Engineer: How does a nanobody hold a surface where greasy and aromatic side chains lie among charges of both signs? That is the problem at this site on Vibrio deoxyribodipyrimidine photo-lyase.

The target sequence, possibly a single domain, is: MKLVWLRRDLRAVDNAALNEALISGEPVCALFVATPQQWQQHDLAPIQADLIYRRLFALQEELSALNVPLLYREVATFADSVDAVQQVAVASGAKQVLANRDYELNEQKRDALAAERLQQHGIDWHSFDDKCVMAPGSV

The starting nanobody is: QVQLQESGGGLVQAGGSLRLSCAASGSTISGYAMGWYRQAPGKQRELVAVIRLDKTNYADSVKGRFTISRDNAKNTVYLQMDSLRPEDTAVYYCNAEKLFRPDLQYWGQGTQVTVSS

The predicted pose of the binder on its target:
Amino acid sequence: MKLVWLRRDLRAVDNAALNEALISGEPVCALFVATPQQWQQHDLAPIQADLIYRRLFALQEELSALNVPLLYREVATFADSVDAVQQVAVASGAKQVLANRDYELNEQKRDALAAERLQQHGIDWHSFDDKCVMAPGSV
Amino acid sequence: QVQLQESGGGLVQAGGSLRLSCAASGSTISGYAMGWYRQAPGKQRELVAVIRLDKTNYADSVKGRFTISRDNAKNTVYLQMDSLRPEDTAVYYCNAEKLFRPDLQYWGQGTQVTVSS
Repeated sequence: MKLVWLRRDLRAVDNAALNEALISGEPVCALFVATPQQWQQHDLAPIQADLIYRRLFALQEELSALNVPLLYREVATFADSVDAVQQVAVASGAKQVLANRDYELNEQKRDALAAERLQQHGIDWHSFDDKCVMAPGSV
Repeated sequence: QVQLQESGGGLVQAGGSLRLSCAASGSTISGYAMGWYRQAPGKQRELVAVIRLDKTNYADSVKGRFTISRDNAKNTVYLQMDSLRPEDTAVYYCNAEKLFRPDLQYWGQGTQVTVSS
């Protein structure tokens, strides 16, 4: 079983991590972890939060067409996101967690923590470069 | 978790109007299906109206008279009650059901609406 952790990449088309997960024909689940406190700390407007949930409902239908269930968790902080991903990965029997790379510093630290924690449970972490244009030297 | 606080109840004459408010805290209402329920003395609690994102549903007894709405900026859900009847007399409760987690529901304390003839 493969778990795809969706962050800003809430789409079923041109999704590198999702495409990679689907290649083997093994069962695939997708996970979104909402962080409403973090959204408020970054001044995310209430209408932007509403757009996320609308995207999630549309995405659930798109993923259902691929036989990929969309799982949802809600937590307060980045560190709690890692706990949620670990708990879902272990409970679902996932052998791999796949995600598209985030290039911002805090997200890179979160992903490094996730990789470390998952590896302690024998779960492989795989990340992919999405076709996102980034400033040179942001890595 | 979300905490809910209703307001706007009171005494009104038949044919009158009231607007109930449900202020939410602890999380954005965007993550919830928001609803109003009511319970008259000696009766079971019944659904009045629910709003899930841009979709609304109403009990047959209130269609055309009641309107549920939300204001995401104020994190608040409203129930506009027009053409009130004595049979609308009840305690009105706000409910929040977590999207994608229907096993997680939260309730307000209720607000009394009394419609006199």

Analyst: Every structure and binding effect here is computed, not measured. Numbering runs sequentially along each chain, with no antibody scheme.

A target helix presents Ala49, Asp50, Tyr53, Arg54, Leu56, Phe57 and Gln60, and a strand adds Tyr72, Arg73 and Glu74. The binder meets the helix with Ser30 in CDR1, Leu53 and Asp54 in CDR2, and framework Arg70 and Asn72, while CDR3 spans helix and strand.

Engineer: With the starting nanobody as the working design, what does Gly31 to Arg in CDR1 do?

Analyst: The variant is less likely to bind, by the model. Gly31 only grazes the target's Tyr53, and with arginine no reliable placement emerges. There may be little room for a long side chain.

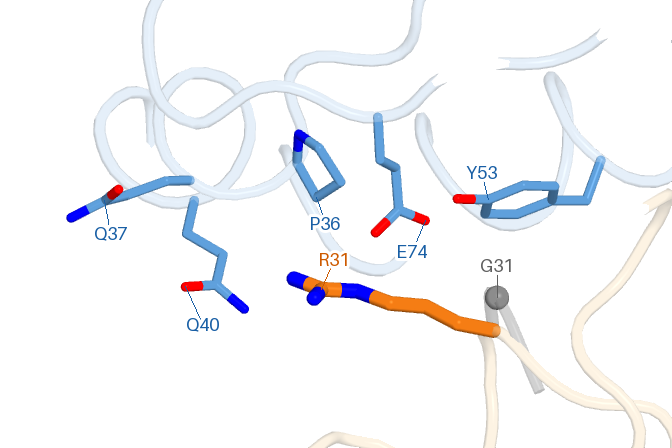
Gly31 to Arg near the target's Tyr53 and Glu74, with the old side chain gray, the new one orange and target residues blue. These views use one predicted model apiece and draw its polar contacts as dashes; only those that persist from model to model count as bonds in the text.

Engineer: What about Ser27 to Leu and Ser30 to Val in CDR1, with Asp54 to Trp in CDR2?

Analyst: Binding is predicted to be less likely, and the pose is uncertain. Ser27 only brushes the target's Glu74, but Ser30 hydrogen-bonds to its Asp50, and Asp54 forms a salt bridge with its Arg54. The replacements cannot reproduce those bonds, though no single mutation can be blamed.

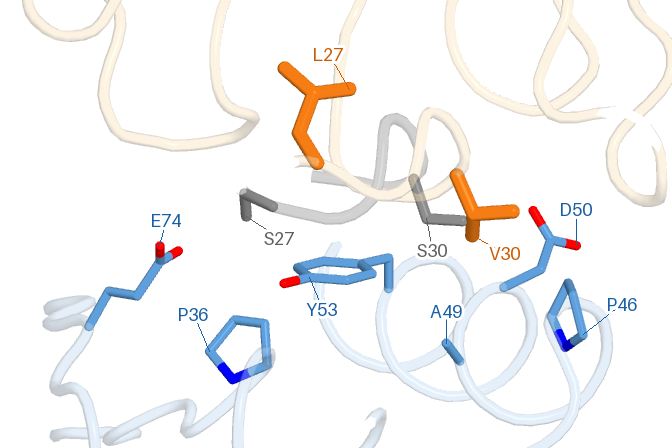
Ser30 to Val and Ser27 to Leu, with the target's Pro36, Asp50, Tyr53 and Glu74.

Engineer: And Asp54 to Leu with Lys98 to Arg in CDR3?

Analyst: The model makes this pair less likely to bind and cannot place it securely. Leucine gives up the charge that pairs with the target's Arg54. Arginine keeps the charge Lys98 offers the target's Glu74, but brings a broader tip beside its Tyr72. Either could matter.

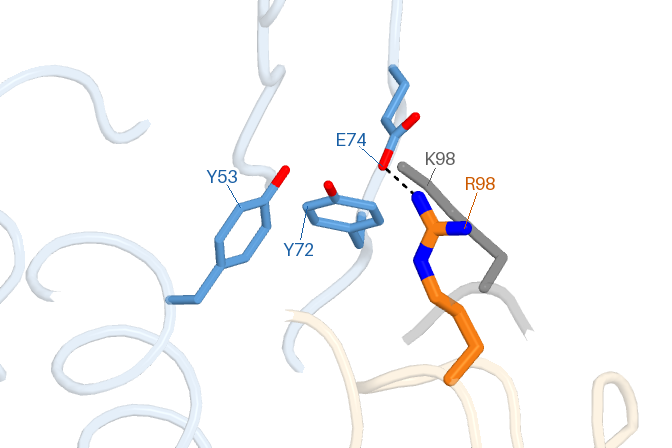
Lys98 to Arg, with the target's Tyr53, Tyr72 and Glu74.

Engineer: How does Ser30 to Tyr fare?

Analyst: It is less likely to bind, by the model. Serine nestles against the target's Ala49, Asp50 and Tyr53, while the tyrosine variant has no dependable pose. Tyrosine keeps a hydroxyl, but its ring probably crowds the helix and carries that group too far out.

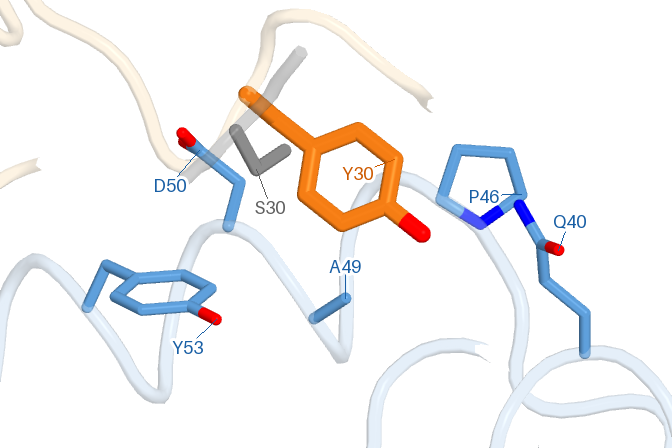
Ser30 to Tyr, with the target's Ala49, Asp50 and Tyr53.

Engineer: What happens with Phe100 to Ile in CDR3?

Analyst: The predicted likelihood of binding falls. Phe100 rests among the target's Leu56, Phe57, Gln60 and Tyr72, and isoleucine leaves the placement unresolved. Being hydrophobic seems insufficient here, and branching next to the backbone may be the wrong shape.

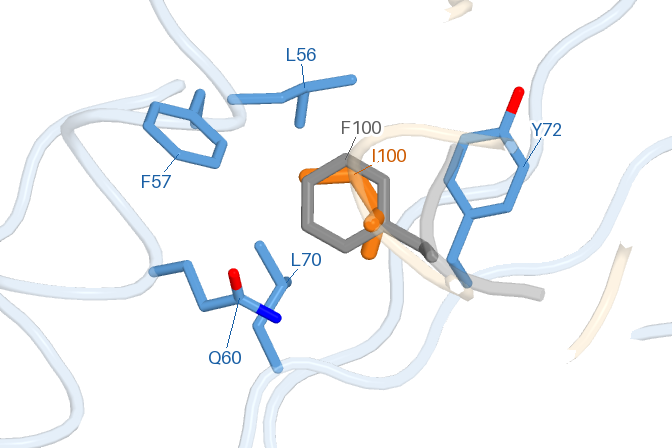
Phe100 to Ile, with the target's Leu56, Phe57, Gln60 and Tyr72.

Engineer: Take Leu53 to Val in CDR2 with Asp103 to Ser in CDR3.

Analyst: Together they are less likely to bind, by the model, with no trustworthy pose. Leu53 lies against the target's Tyr53, Arg54 and Phe57, which the shorter valine may struggle to reach. Asp103 makes no lasting contact, but an effect on its loop cannot be excluded.

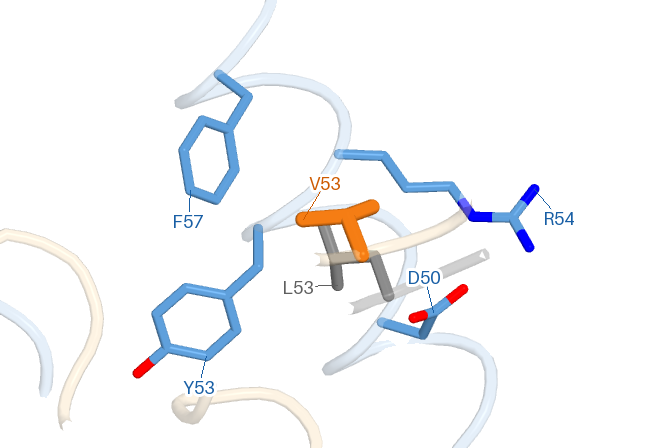
Leu53 to Val, with the target's Asp50, Tyr53, Arg54 and Phe57.

Engineer: What does Lys98 to His do?

Analyst: This variant is more likely to bind, by the model, and becomes the working design. Histidine keeps the contact with the target's Tyr72 and replaces the salt bridge to its Glu74 with a hydrogen bond. The binder's Leu99 loses touch with the target's Tyr53. A compact polar ring may suit this spot better than a flexible charged chain.

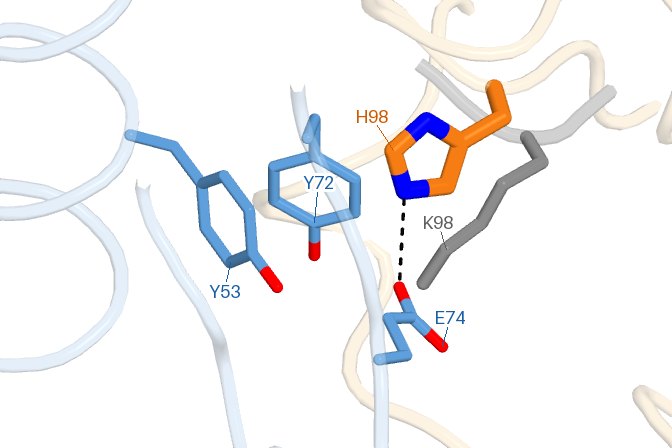
Lys98 to His, with the target's Tyr53, Tyr72 and Glu74.

Engineer: And Ser27 to Asn with Arg52 to Met in CDR2?

Analyst: Binding becomes more likely in the model, so both are carried forward. Ser27 only skims the target's Pro36 and Gln40, whereas the longer asparagine hydrogen-bonds to its Glu74. Methionine lies against the target's Phe57 as arginine does, and Ser30 picks up contact with the target's Ala49. The new bond is a plausible cause, but this variant cannot separate the mutations.

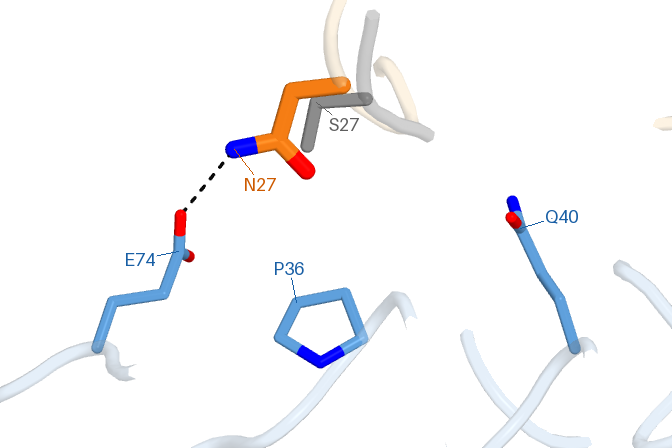
Ser27 to Asn, with the target's Pro36, Gln40 and Glu74.

Engineer: What about Arg101 to Ile in CDR3?

Analyst: It is far less likely to bind, by the model, and has no settled pose. Arg101 sits near the target's Arg73, so removing a repulsion might be expected to help. The contacts do not explain the loss.

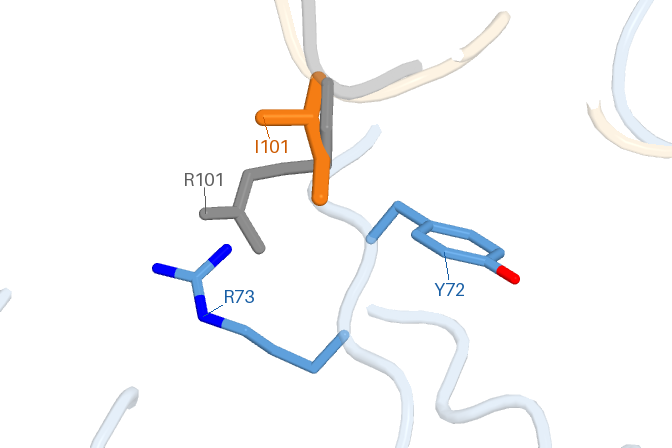
Arg101 to Ile, laid onto the earlier design's pose, with the target's Tyr72 and Arg73.

Engineer: How about Gly31 to Ile with Leu53 to Gly?

Analyst: The model finds binding far less likely and offers no firm placement. Glycine removes the side chain covering the target's Arg54 and Phe57, while isoleucine adds bulk beside its Tyr53. Lost packing, crowding or both could be responsible.

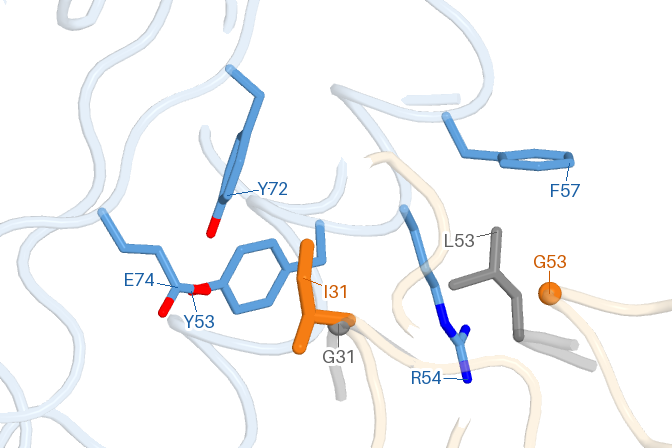
Leu53 to Gly and Gly31 to Ile, with the target's Tyr53, Arg54 and Phe57.

Engineer: Consider Glu97 to Lys, Phe100 to Leu and Arg101 to Ile, all in CDR3.

Analyst: The combination is far less likely to bind, by the model. Position 97 stays off the target either way. Leucine keeps the target's Leu56 and Tyr72 but loses its Tyr53, Phe57 and Gln60. Isoleucine touches the same Tyr72, without the repulsion from the target's Arg73. Since Arg101 to Ile is so costly alone, this says little about the other mutations.

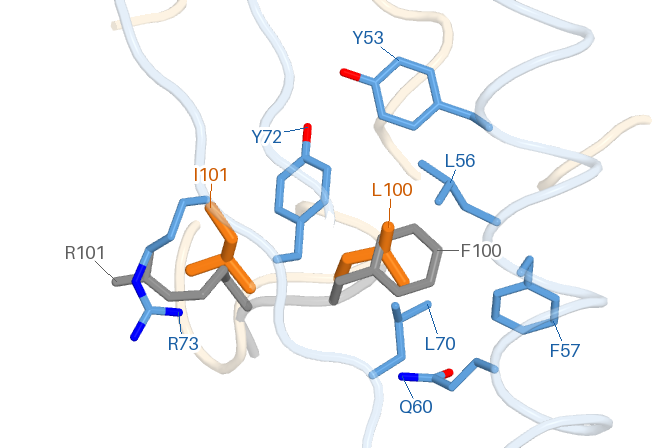
Phe100 to Leu and Arg101 to Ile, with the target's Leu56, Phe57, Tyr72 and Arg73.

Engineer: What if Met52 goes back to Arg?

Analyst: The variant is about as likely to bind, by the model, and Met52 stays. Both long side chains lie against the target's Phe57, so charge seems unimportant here. That points to Asn27 as the source of the earlier gain.

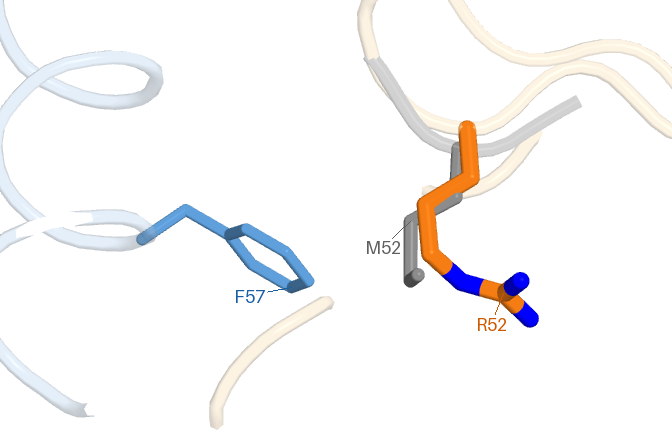
Met52 to Arg, with the target's Phe57.

Engineer: And Asn27 to Ala with Leu99 to Arg in CDR3?

Analyst: Predicted binding is much less likely. Alanine loses the hydrogen bond to the target's Glu74 and just brushes its Gln40. Arg99 reaches the target's Phe57, where Leu99 has no stable contact, and His98 gains a hydrogen bond to the target's Tyr72. Losing asparagine may outweigh these additions, though the mutations are not separated.

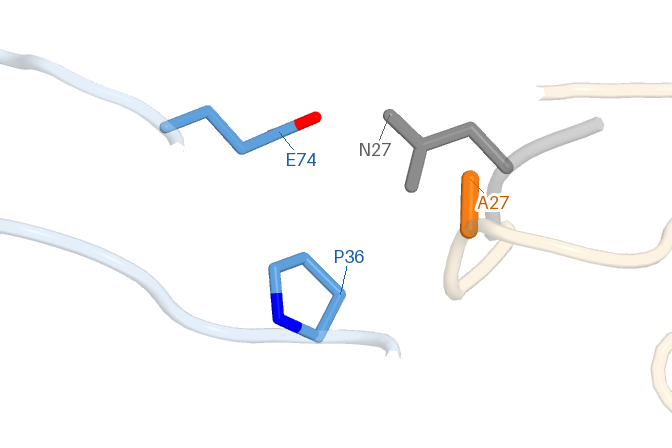
Asn27 to Ala, with the target's Pro36 and Glu74.

Engineer: What comes of Asn27 to Ser with His98 to Arg?

Analyst: That pair is less likely to bind, by the model, and the pose changes. Serine loses the bond to the target's Glu74. Position 98 leaves the target's Tyr72, and arginine forms salt bridges with the target's Asp102 and Glu107 while touching its Glu104 and like-charged Arg8. These contacts belong to another arrangement and say little about the original site.

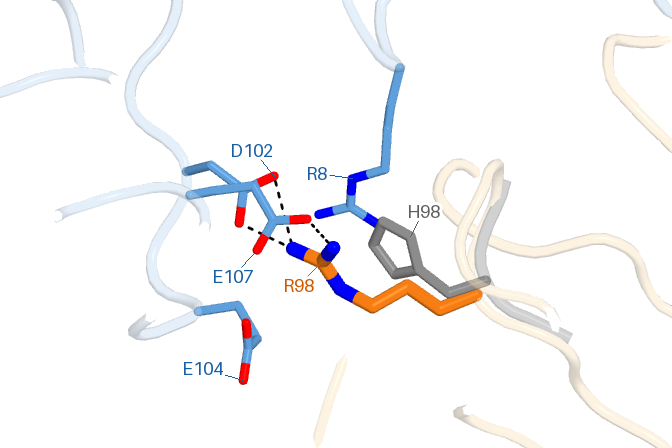
His98 to Arg, with the old binder laid onto the new pose, near the target's Arg8, Asp102, Glu104 and Glu107.

Engineer: What does Phe100 to Tyr do?

Analyst: By the model, it is far less likely to bind, with no credible pose. The phenylalanine ring is surrounded by the target's Tyr53, Leu56, Phe57, Gln60 and Tyr72. An added hydroxyl may not fit, or may be buried without a partner.

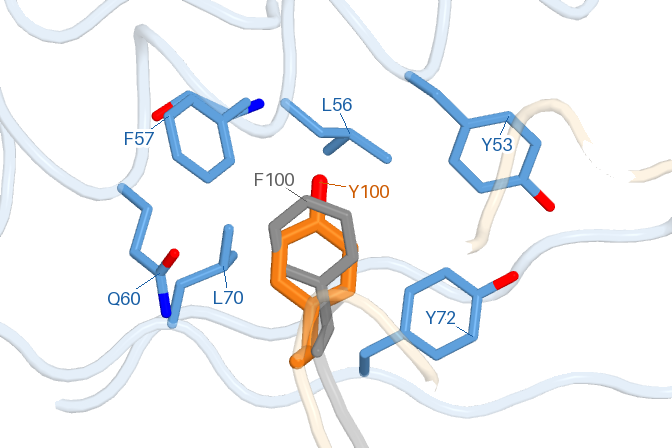
Phe100 to Tyr, laid onto the earlier design's pose, with the target's Leu56, Phe57, Gln60 and Tyr72.

Engineer: How about Gly26 to Ile in CDR1, with Leu99 to Arg and Phe100 to Leu?

Analyst: This variant is more likely to bind, by the model, and becomes the working design. Position 26 stays off the target. Arg99 adds contact with the target's Phe57, and Leu100 holds its Leu56, Phe57, Gln60 and Tyr72, giving up Tyr53. The binder's Asn27, Leu53 and Arg101 gain contacts with the target's Gln37, Asp50 and Tyr72, respectively.

No mutation earns the credit alone. Arg99 and Leu100 each also appear in a poorer variant, so the accompanying mutations evidently matter.

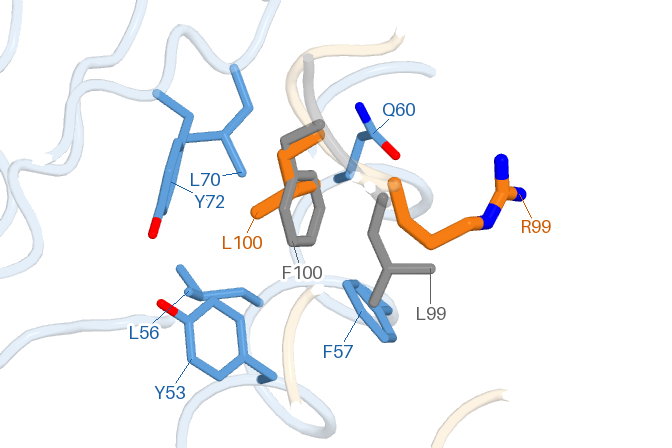
Phe100 to Leu and Leu99 to Arg, with the target's Leu56, Phe57, Gln60 and Tyr72.

Engineer: And Arg99 to Tyr, Leu100 to Lys and Arg101 to Met?

Analyst: The model rates binding far less likely and cannot position the variant reliably. Tyrosine changes the partner for the target's Phe57, and lysine brings charge to a largely nonpolar patch. Methionine replaces an arginine that now hydrogen-bonds to the backbone of the target's Tyr72. Any of these could contribute.

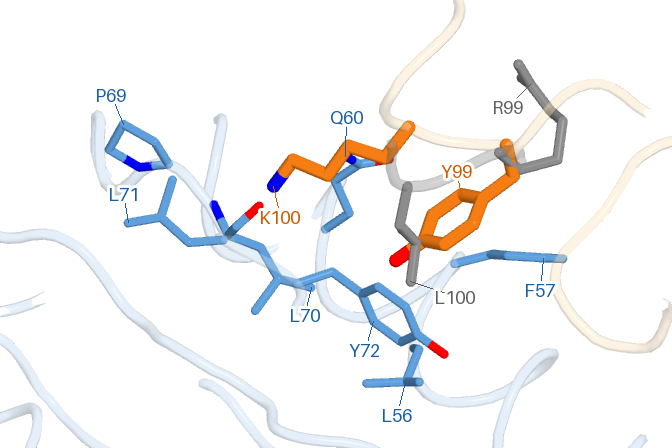
Leu100 to Lys and Arg99 to Tyr, laid onto the earlier design's pose, with the target's Leu56, Phe57 and Tyr72.

Engineer: Which design is best overall?

Analyst: The one carrying Ile26, Asn27, Met52, His98, Arg99 and Leu100. By the model, it is far more likely to bind than the start, though its interface is predicted with only moderate confidence.

Its sequence is: QVQLQESGGGLVQAGGSLRLSCAASINTISGYAMGWYRQAPGKQRELVAVIMLDKTNYADSVKGRFTISRDNAKNTVYLQMDSLRPEDTAVYYCNAEHRLRPDLQYWGQGTQVTVSS

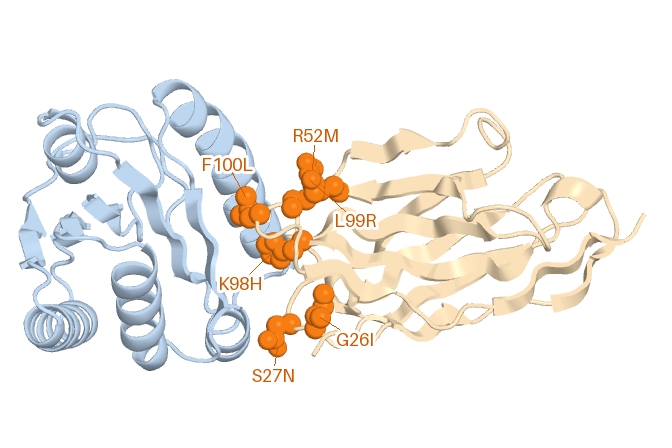
The final complex, with the target pale blue, the binder pale orange and side chains that differ from the start as orange spheres.

Engineer: So what does this target want from a binder?

Analyst: The predictions favor leucine or phenylalanine at binder position 100, against the target's Leu56, Phe57, Gln60 and Tyr72. The target's Phe57 is also covered by Leu53, Arg99 and a long side chain at 52. Its Tyr72 suits His98 and Arg101, despite the nearby like charge, and its Asp50 takes polar bonds from Ser30, Arg70 and Asn72.

They also favor asparagine at 27, which ends up against the target's Pro36 and Gln37, with a backbone hydrogen bond to its Gln40. The bonds to the target's Glu74 do not persist, so they seem dispensable.

They disfavor bulk at 30 or 31, isoleucine or tyrosine at 100, and isoleucine at 101. Shortening Leu53, removing Asp54 and putting charge at 100 also look risky, though those appear only alongside other mutations.